# Antibody Fv variants against a helix-turn-helix regulator from Deinococci

Target, a helix-turn-helix transcriptional regulator (possibly one domain of it): MTHADDPSRTDPKGNGGKPEQKRVDQDKPLYVISVAAELVDMHPQTLRLYERKGLIEPSRSAGKTRLYSQRNIEQLREIRRLTQELGVNLAGVEEIIRLRQRLDELQSNMEGRISTLQSQLSDHMADLWQRMLPAPEDSEPEEE

Starting Fv: VH: EVTLKESGPALVKPTQTLTLTCTFSGTSLSDSGDAFGWIRQPPGKALEWLANIILPDYESYNPSLKNRLTISKDTSKNQVVLTMTNMDPVDTATYYCARIDHSLRIVWGQGTMVTVSS VL: DIQMTQSPSSLSASVGDRVTITCLASEDIDDYLAWYQQKPGKAPKLLIYAADNLESGVPSRFSGSGSGTDYTLTISSLQPEDFATYYCQQRFGKPYTFGGGTKVEIK

Predicted structure:
Amino acid sequence: MTHADDPSRTDPKGNGGKPEQKRVDQDKPLYVISVAAELVDMHPQTLRLYERKGLIEPSRSAGKTRLYSQRNIEQLREIRRLTQELGVNLAGVEEIIRLRQRLDELQSNMEGRISTLQSQLSDHMADLWQRMLPAPEDSEPEEE
Amino acid sequence: EVTLKESGPALVKPTQTLTLTCTFSGTSLSDSGDAFGWIRQPPGKALEWLANIILPDYESYNPSLKNRLTISKDTSKNQVVLTMTNMDPVDTATYYCARIDHSLRIVWGQGTMVTVSS
Amino acid sequence: DIQMTQSPSSLSASVGDRVTITCLASEDIDDYLAWYQQKPGKAPKLLIYAADNLESGVPSRFSGSGSGTDYTLTISSLQPEDFATYYCQQRFGKPYTFGGGTKVEIK
Repeated sequence: MTHADDPSRTDPKGNGGKPEQKRVDQDKPLYVISVAAELVDMHPQTLRLYERKGLIEPSRSAGKTRLYSQRNIEQLREIRRLTQELGVNLAGVEEIIRLRQRLDELQSNMEGRISTLQSQLSDHMADLWQRMLPAPEDSEPEEE
Repeated sequence: EVTLKESGPALVKPTQTLTLTCTFSGTSLSDSGDAFGWIRQPPGKALEWLANIILPDYESYNPSLKNRLTISKDTSKNQVVLTMTNMDPVDTATYYCARIDHSLRIVWGQGTMVTVSS
Repeated sequence: DIQMTQSPSSLSASVGDRVTITCLASEDIDDYLAWYQQKPGKAPKLLIYAADNLESGVPSRFSGSGSGTDYTLTISSLQPEDFATYYCQQRFGKPYTFGGGTKVEIK
């Protein structure tokens, strides 16, 4: 059975991106555990295990029932990929997720520092250009 | 305010295919995570869950009956359809459709009795 | 499959009695339990969802309690219209199994 395109479905901008639609809040709690488990092809007890391990954080309804968001579903699919495609056990999945979080933090910090240094260098070079000799030759290099 | 009504044959011969239709009102087929499903109850016996379609298009089946069941929806008619192949006298039961929202609240149809006999 | 063991299978009670019905699940179902009332020739009617939430329009004499594997439906003061068969259902994992039912009869 081919899955039909349905514009009422959530998140039309997956990795390939569908045409513009109103965005569904990725963090809106939508699915009870039995539905979430079906959507990701997992047993509900596995989802509870992942919650206990801190790999996902579902919301609770007024009746204390877990509700999963679309972000939770996407997190579960990544865990499924690691276990199914790469054969990683749960301890490895925990470590991979932690390492990816650390890498993202380091990348963001380094991008910020590089941007600051580039701005400072650009300002310095502009100041030097203003003070250079009246007929500068092409032999005067910019910073390397 | 959600209402559901089952329709289909009351009598089916062994080996034939049963097709049941659930027509509903008071809701739409657009709320992600809501489900429409089928449950049966043989006379004097326990209820047995058969299948759900979880909106928008996820189909879910009782594993013991998966090879015999197909659930589908028709959004233009506000209908959910169950097909069950290779009917047998043990499948004689009242068949109910149901709507389950994402908060686990459920509304049942009135049910339709299906007798399987030669 | 998650087995739901419902007890008692039948009971006799008088109007005004307090009635309790239990369901035991073969594994932790995390409050994913519903209670239904069914009268002869009619469809089941939802009473309690998510273990302890009263469905709209259901009298407050009905209440649900329990957690993990042990769940209870209580009718605090039985009324004439409450003579029926009661079922629990787990909705934690497929197949979504039902208890065997409890028939509540007039004493």

The site on the target comprised a loop from Lys28 to Val32, helical stretches covering Ile33 to Leu39 and Pro44 to Arg48, and a region of strand and loop from Ser61 to Leu67. Binder residues below are labelled HC (heavy chain) or LC (light chain), and unlabelled residues belong to the target. Numbering is sequential along each chain and follows no antibody scheme.

Nothing here was measured: the structures were predicted, and each effect on binding reflects how a model judged the interface. Each variant was built on the current lead, meaning the best design up to that point, and compared with it.

## CDR-H2 and CDR-L1

The first variant carried HC Glu59→Tyr in CDR-H2. The starting Fv could not be placed reliably on the target, so the glutamate had no assignable partners. The mutation was predicted to impair binding. The variant's placement was also uncertain, leaving no structural explanation, and the starting design remained the current lead.

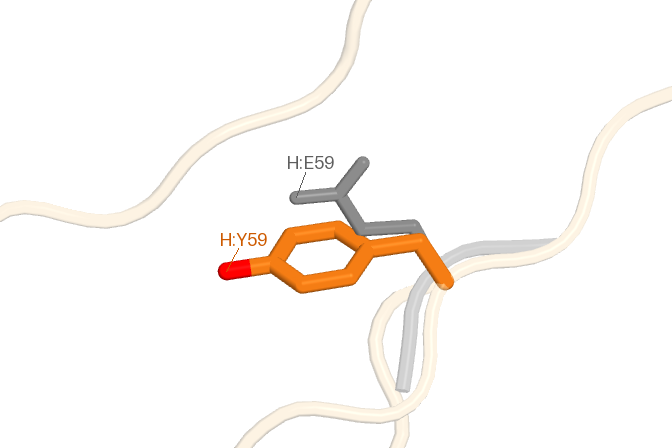
HC Glu59→Tyr, with the old binder laid onto the new pose, the old side chain gray and the new one orange; target residues, blue in these close-ups, are too distant to appear here. Dashes in these pictures mark polar contacts in a single prediction; the text follows the consensus of the predictions, so the two can differ.

LC Glu27→Gln removed a negative charge from CDR-L1 while keeping nearly the same shape, again at a position with unknown contacts. Predicted binding was weaker. No dependable pose emerged to say why, and the glutamate stayed.

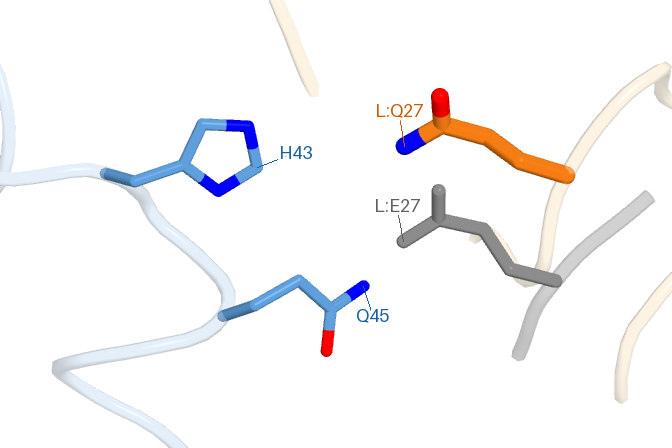
LC Glu27→Gln, drawn with target His43 and Gln45.

HC Pro56→Tyr replaced a CDR-H2 proline whose place against the target was likewise undefined. This variant underperformed in silico and was dropped. Proline restricts the backbone, so its loss may have loosened the loop, but the complex was too uncertain to test that idea.

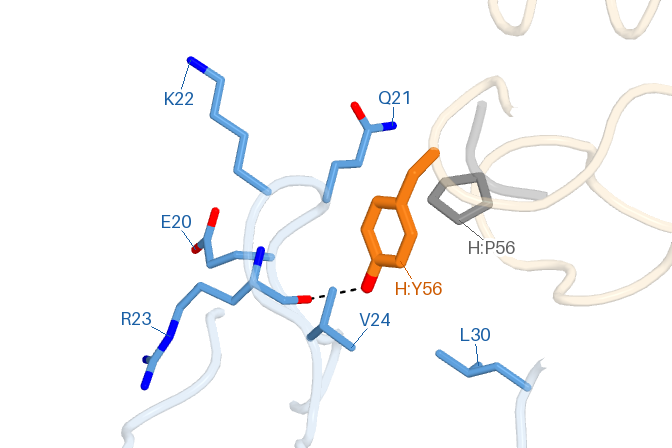
HC Pro56→Tyr, with the old binder laid onto the new pose, beside target Glu20 to Val24 and Leu30.

The next variant paired HC Asp57→Ser with LC Asp30→Trp, removing two acids that had no established partners. The modelled interaction got weaker, and neither mutation was kept. With both changed at once and still no trustworthy pose, the loss could not be assigned to either.

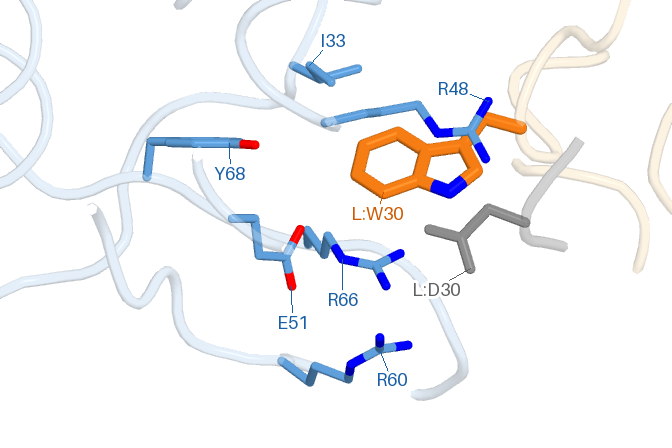
LC Asp30→Trp among target Ile33, Arg48, Glu51, Arg60, Arg66 and Tyr68.

## CDR-L3 and the target helices

LC Gly93→Ser added a small polar side chain to CDR-L3, where the glycine's contacts could not be determined. It was predicted to improve binding, and the variant became the current lead. The Fv now had a well-defined pose, with LC Ser93 resting against Pro44. Serine allows fewer backbone conformations than glycine, so it may have steadied the loop as well as supplying a little surface for the proline ring.

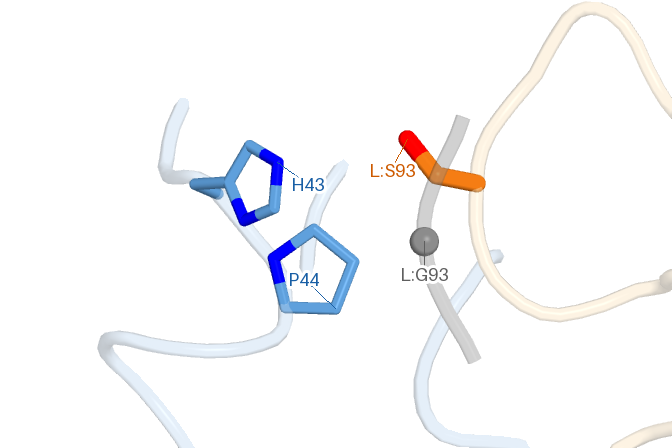
LC Gly93→Ser beside target His43 and Pro44.

LC Lys94→Gly and LC Tyr96→Leu were then made together. The lysine had lain against Glu38 and formed a salt bridge with it, while the tyrosine had contacted Ser34 and hydrogen-bonded to Glu38. The pair outperformed the current lead in silico, and both were carried forward.

The pose shifted, and the two new residues only grazed Ser34. The local contacts did not explain the gain, since apparently useful polar interactions had disappeared. Perhaps the smaller side chains let the Fv settle better elsewhere, although neither mutation could be credited separately.

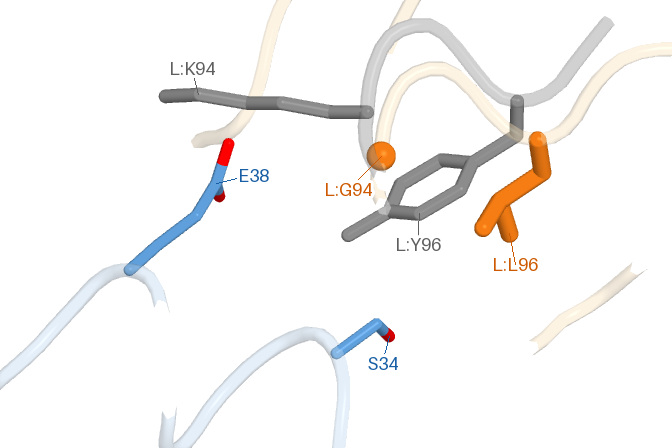
LC Lys94→Gly and LC Tyr96→Leu with target Ser34 and Glu38.

## Around Arg48, Glu38 and Leu67

LC Asp30→Trp was next tried alone. In the current lead, this aspartate lay against Arg48 and formed salt bridges with both Arg48 and Arg66. The mutation was predicted to be harmful and was discarded.

In a shifted pose, the tryptophan still touched Arg48 and hydrogen-bonded to Gln45, which also gained a hydrogen bond from LC Glu27. However, the aspartate's salt bridges were gone, as was the one from LC Asp28 to Arg48. The new hydrogen bonds probably could not repay the loss of charge pairing at such a basic patch.

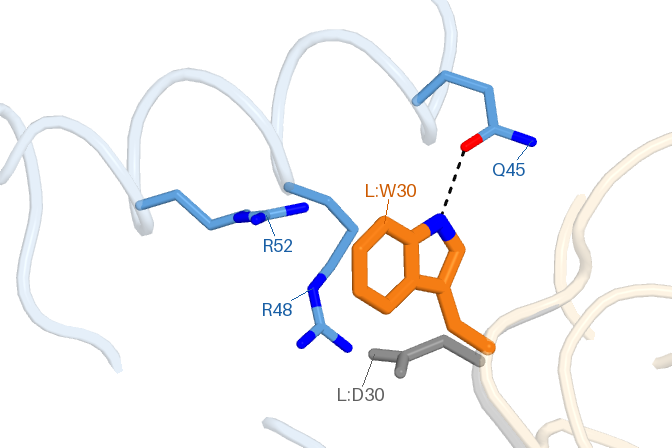
LC Asp30→Trp, with the old binder laid onto the new pose, near target Gln45, Arg48 and Arg52.

Another variant combined HC Tyr58→His with LC Asp30→Thr. The tyrosine had covered Val35, Glu38 and Leu39 and hydrogen-bonded to Glu38, while the aspartate had bridged the two arginines. Predicted binding was much weaker, so the current lead stood.

HC His58 kept the contacts with Glu38 and Leu39, including the hydrogen bond, but no longer reached Val35. LC Thr30 offered Arg48 a hydrogen bond without a countercharge, and LC Asp28 again lost its salt bridge. Reduced hydrophobic coverage and lost charge pairing could both have contributed, in unknown proportions.

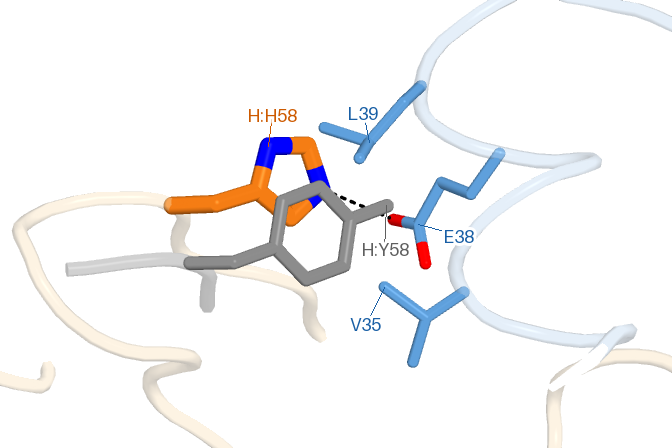
HC Tyr58→His with target Val35, Glu38 and Leu39.

In CDR-H3, HC His102→Ser shortened a residue that sat against Leu67. The variant underperformed in silico and was set aside. Serine also contacted Leu67, so the partners alone did not account for the difference. Its smaller side chain may simply have buried less surface than the histidine ring.

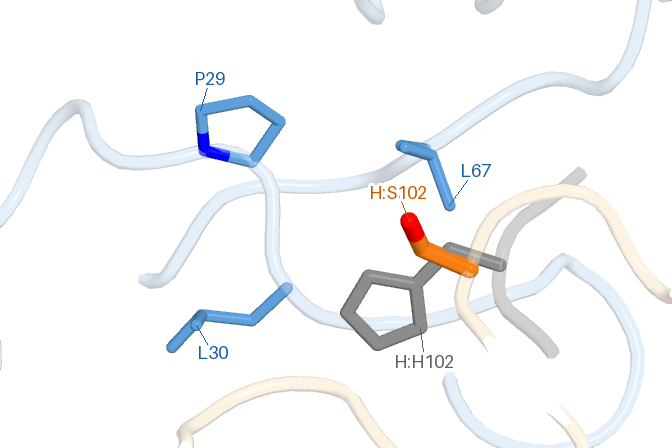
HC His102→Ser with target Pro29, Leu30 and Leu67.

LC Asp30→Tyr put a neutral ring in place of the acid paired with Arg48 and Arg66. The modelled interaction got weaker, and the aspartate was retained. The tyrosine leaned on Gln45 and Arg48, while LC Asp28 lost both its backbone hydrogen bond to Gln45 and its salt bridge to Arg48. Together with the tryptophan and threonine variants, this suggested that the position needed negative charge, and that changing it also disturbed the nearby acid.

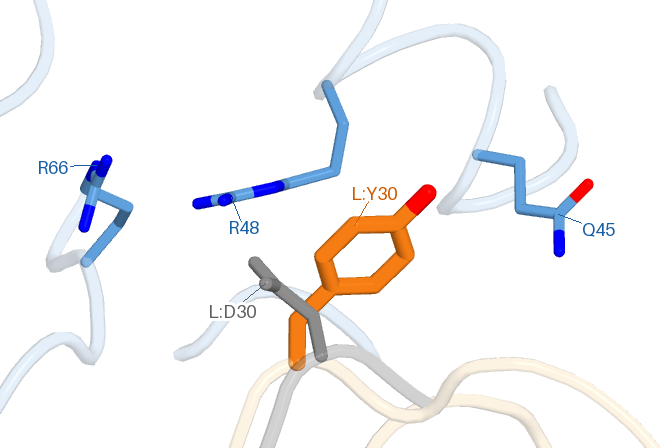
LC Asp30→Tyr with target Gln45, Arg48 and Arg66.

## The heavy-chain loops and neighbouring CDR-L3

HC Leu55→Gly and HC Ser103→Thr came as a pair. The leucine had no consistent target partner, and the serine only brushed Ser61. Together they were predicted to impair binding, and neither was adopted. Neither new residue made a lasting contact, so the interface offered little explanation. An indirect effect on loop shape was possible, from either the flexible glycine or the branched threonine.

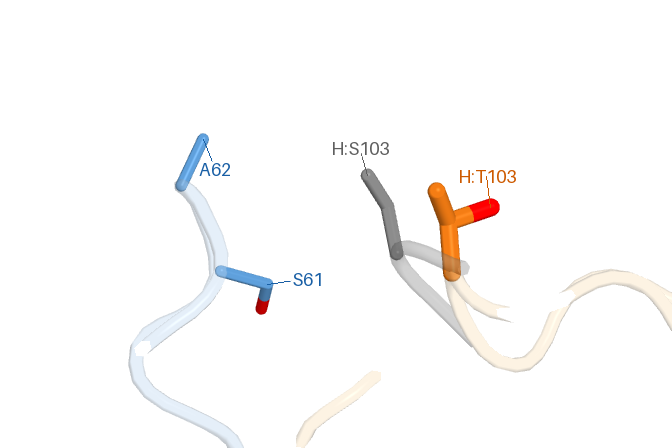
HC Ser103→Thr near target Ser61 and Ala62.

HC His102→Arg placed a long, positively charged side chain where histidine had contacted Leu67. Predicted binding was much stronger, and this variant became the current lead.

The arginine kept Leu67, extended its packing to Leu30 and hydrogen-bonded to the backbone of Pro29. Arginine has a hydrocarbon stem suited to lying against leucines and a tip that can donate to a backbone carbonyl, which probably explained the fit. It also came close to the like-charged Lys28, but any repulsion was apparently outweighed.

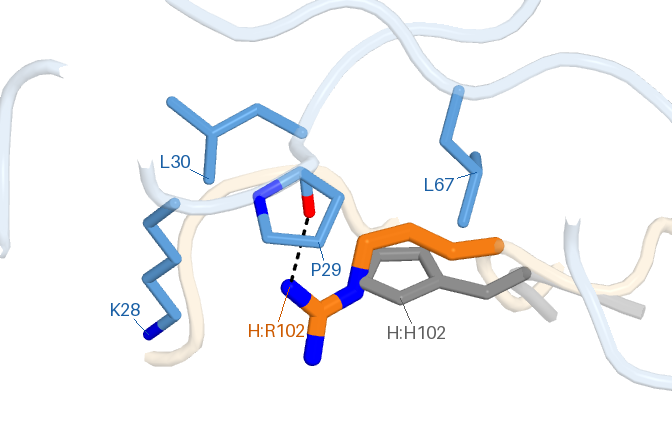
HC His102→Arg with target Lys28, Pro29, Leu30 and Leu67.

HC Ser60→His was combined with LC Arg91→Val. The serine had hydrogen-bonded to Glu38, whereas the arginine made only glancing contact with Ile33 and Ser34. The modelled interaction got far weaker, and both mutations were rejected. The Fv could no longer be placed with confidence. Histidine may have been too bulky beside Glu38, or LC Arg91 may have supported the surrounding loops, but this variant could not distinguish those possibilities.

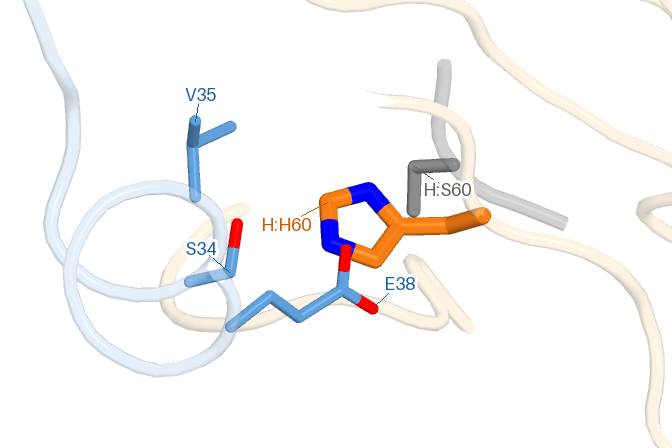
HC Ser60→His, with the variant laid onto the earlier design's pose, beside target Ser34, Val35 and Glu38.

HC Arg102→Thr exchanged the side chain spanning Pro29, Leu30 and Leu67 for a short, branched one. It underperformed by a wide margin in silico, so arginine stayed. Threonine merely skimmed Leu30, Ser61 and Leu67, and the hydrogen bond to the Pro29 backbone was lost. Removing the positive charge near Lys28 evidently did not compensate. Reach seemed to matter here, consistent with histidine ranking above serine and arginine above both histidine and threonine.

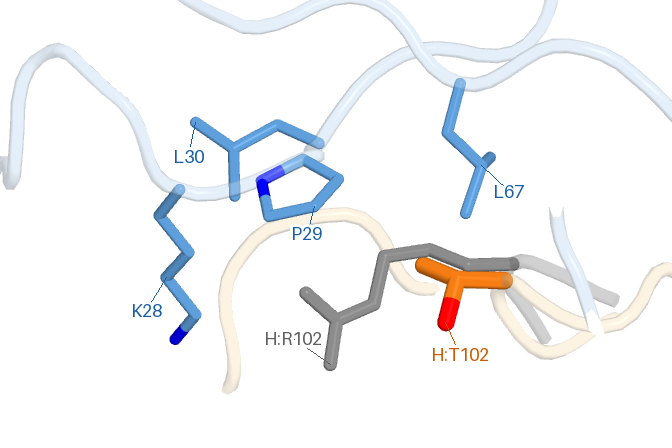
HC Arg102→Thr with target Lys28, Pro29, Leu30 and Leu67.

HC Leu104→Gly removed a side chain nestled against Val32 and Thr65. This was predicted to be very harmful and was not kept. Glycine made no stable contact, and HC Ile54 in CDR-H2 also lost its packing against Tyr31. The leucine therefore seemed both to fill hydrophobic space and to help seat the heavy chain, although added loop flexibility could have played a part.

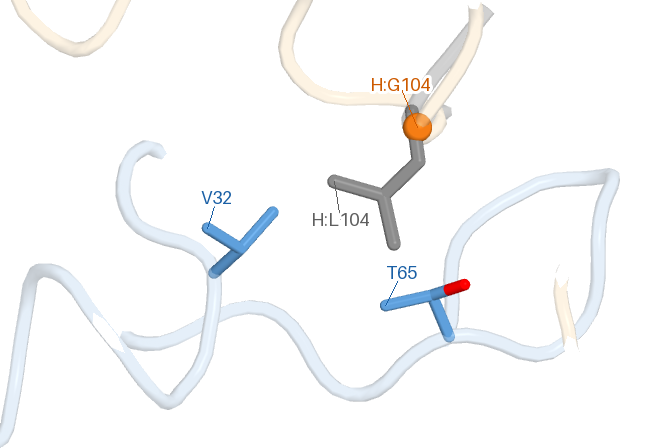
HC Leu104→Gly with target Val32 and Thr65.

## CDR-L2 and CDR-L3

LC Asn53→Ser and LC Gly94→Thr altered two lightly engaged positions, the asparagine just reaching Gly63 and the glycine skirting Ser34 and Glu38. The pair was predicted to be harmless but brought no clear gain, so the current lead was unchanged.

LC Ser53 kept the faint contact with Gly63. LC Thr94 lay against Glu38 and hydrogen-bonded to it, while LC Tyr32 lost a hydrogen bond to Arg66. The gain and loss may have roughly cancelled. As with the earlier lysine, a variant that engaged Glu38 from this position showed no net advantage.

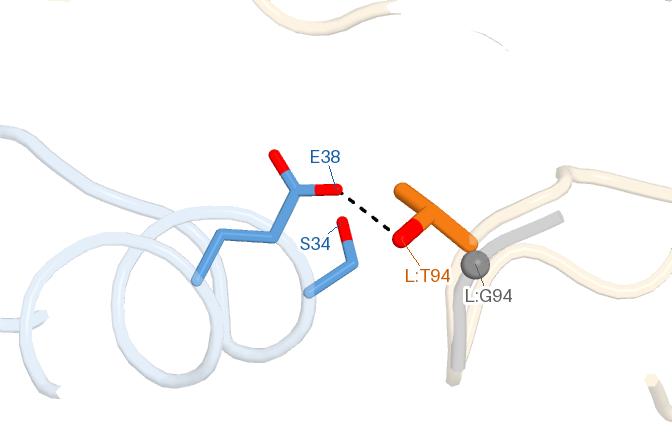
LC Gly94→Thr with target Ser34 and Glu38.

## The whole interface

The best design overall carried LC Gly93→Ser, LC Lys94→Gly, LC Tyr96→Leu and HC His102→Arg. Its predicted binding was far stronger than that of the starting Fv, and its interface was modelled with confidence.

Final Fv: VH: EVTLKESGPALVKPTQTLTLTCTFSGTSLSDSGDAFGWIRQPPGKALEWLANIILPDYESYNPSLKNRLTISKDTSKNQVVLTMTNMDPVDTATYYCARIDRSLRIVWGQGTMVTVSS VL: DIQMTQSPSSLSASVGDRVTITCLASEDIDDYLAWYQQKPGKAPKLLIYAADNLESGVPSRFSGSGSGTDYTLTISSLQPEDFATYYCQQRFSGPLTFGGGTKVEIK

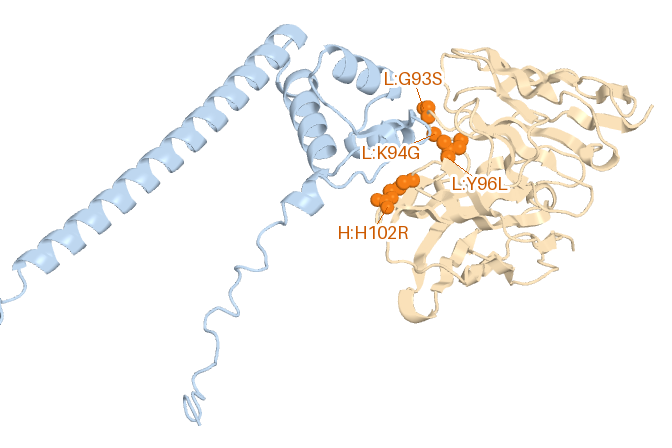
The final complex, with the target pale blue, the binder pale orange and the side chains that differ from the start shown as orange spheres.

On the heavy chain, the predictions favored reach and hydrophobic packing in CDR-H3. Single mutations supported HC Arg102, which spanned Leu30 and Leu67 and reached the Pro29 backbone, and HC Leu104, which sat against Val32 and Thr65. CDR-H2 added HC Ile54 on Tyr31 and Val35, the ring of HC Tyr58 across Val35 and Leu39, and hydrogen bonds to Glu38 from HC Tyr58 and HC Ser60. In CDR-H1, HC Asp31 paired with Lys28. None of these supporting residues was tested alone.

On the light chain, the predictions favored acids facing the target's arginines, above all LC Asp30 at Arg48 and Arg66, accompanied by LC Asp28 at Arg48. They also preferred LC Glu27, which hydrogen-bonded to His43 in the final model, to glutamine, and LC Ser93 to glycine beside Pro44. Two unmutated aromatics supplied packing, LC Tyr32 on Ile33 and Thr65 and LC Phe92 on Ile33, Pro44, Gln45 and Arg48. The smaller LC Gly94 and LC Leu96 were favored as a pair.

The computed results argued most directly against short side chains at HC 102, glycine at HC 104 and neutral aromatics at LC 30. They also cautioned against trading the salt bridges at Arg48 and Arg66 for extra hydrogen bonds.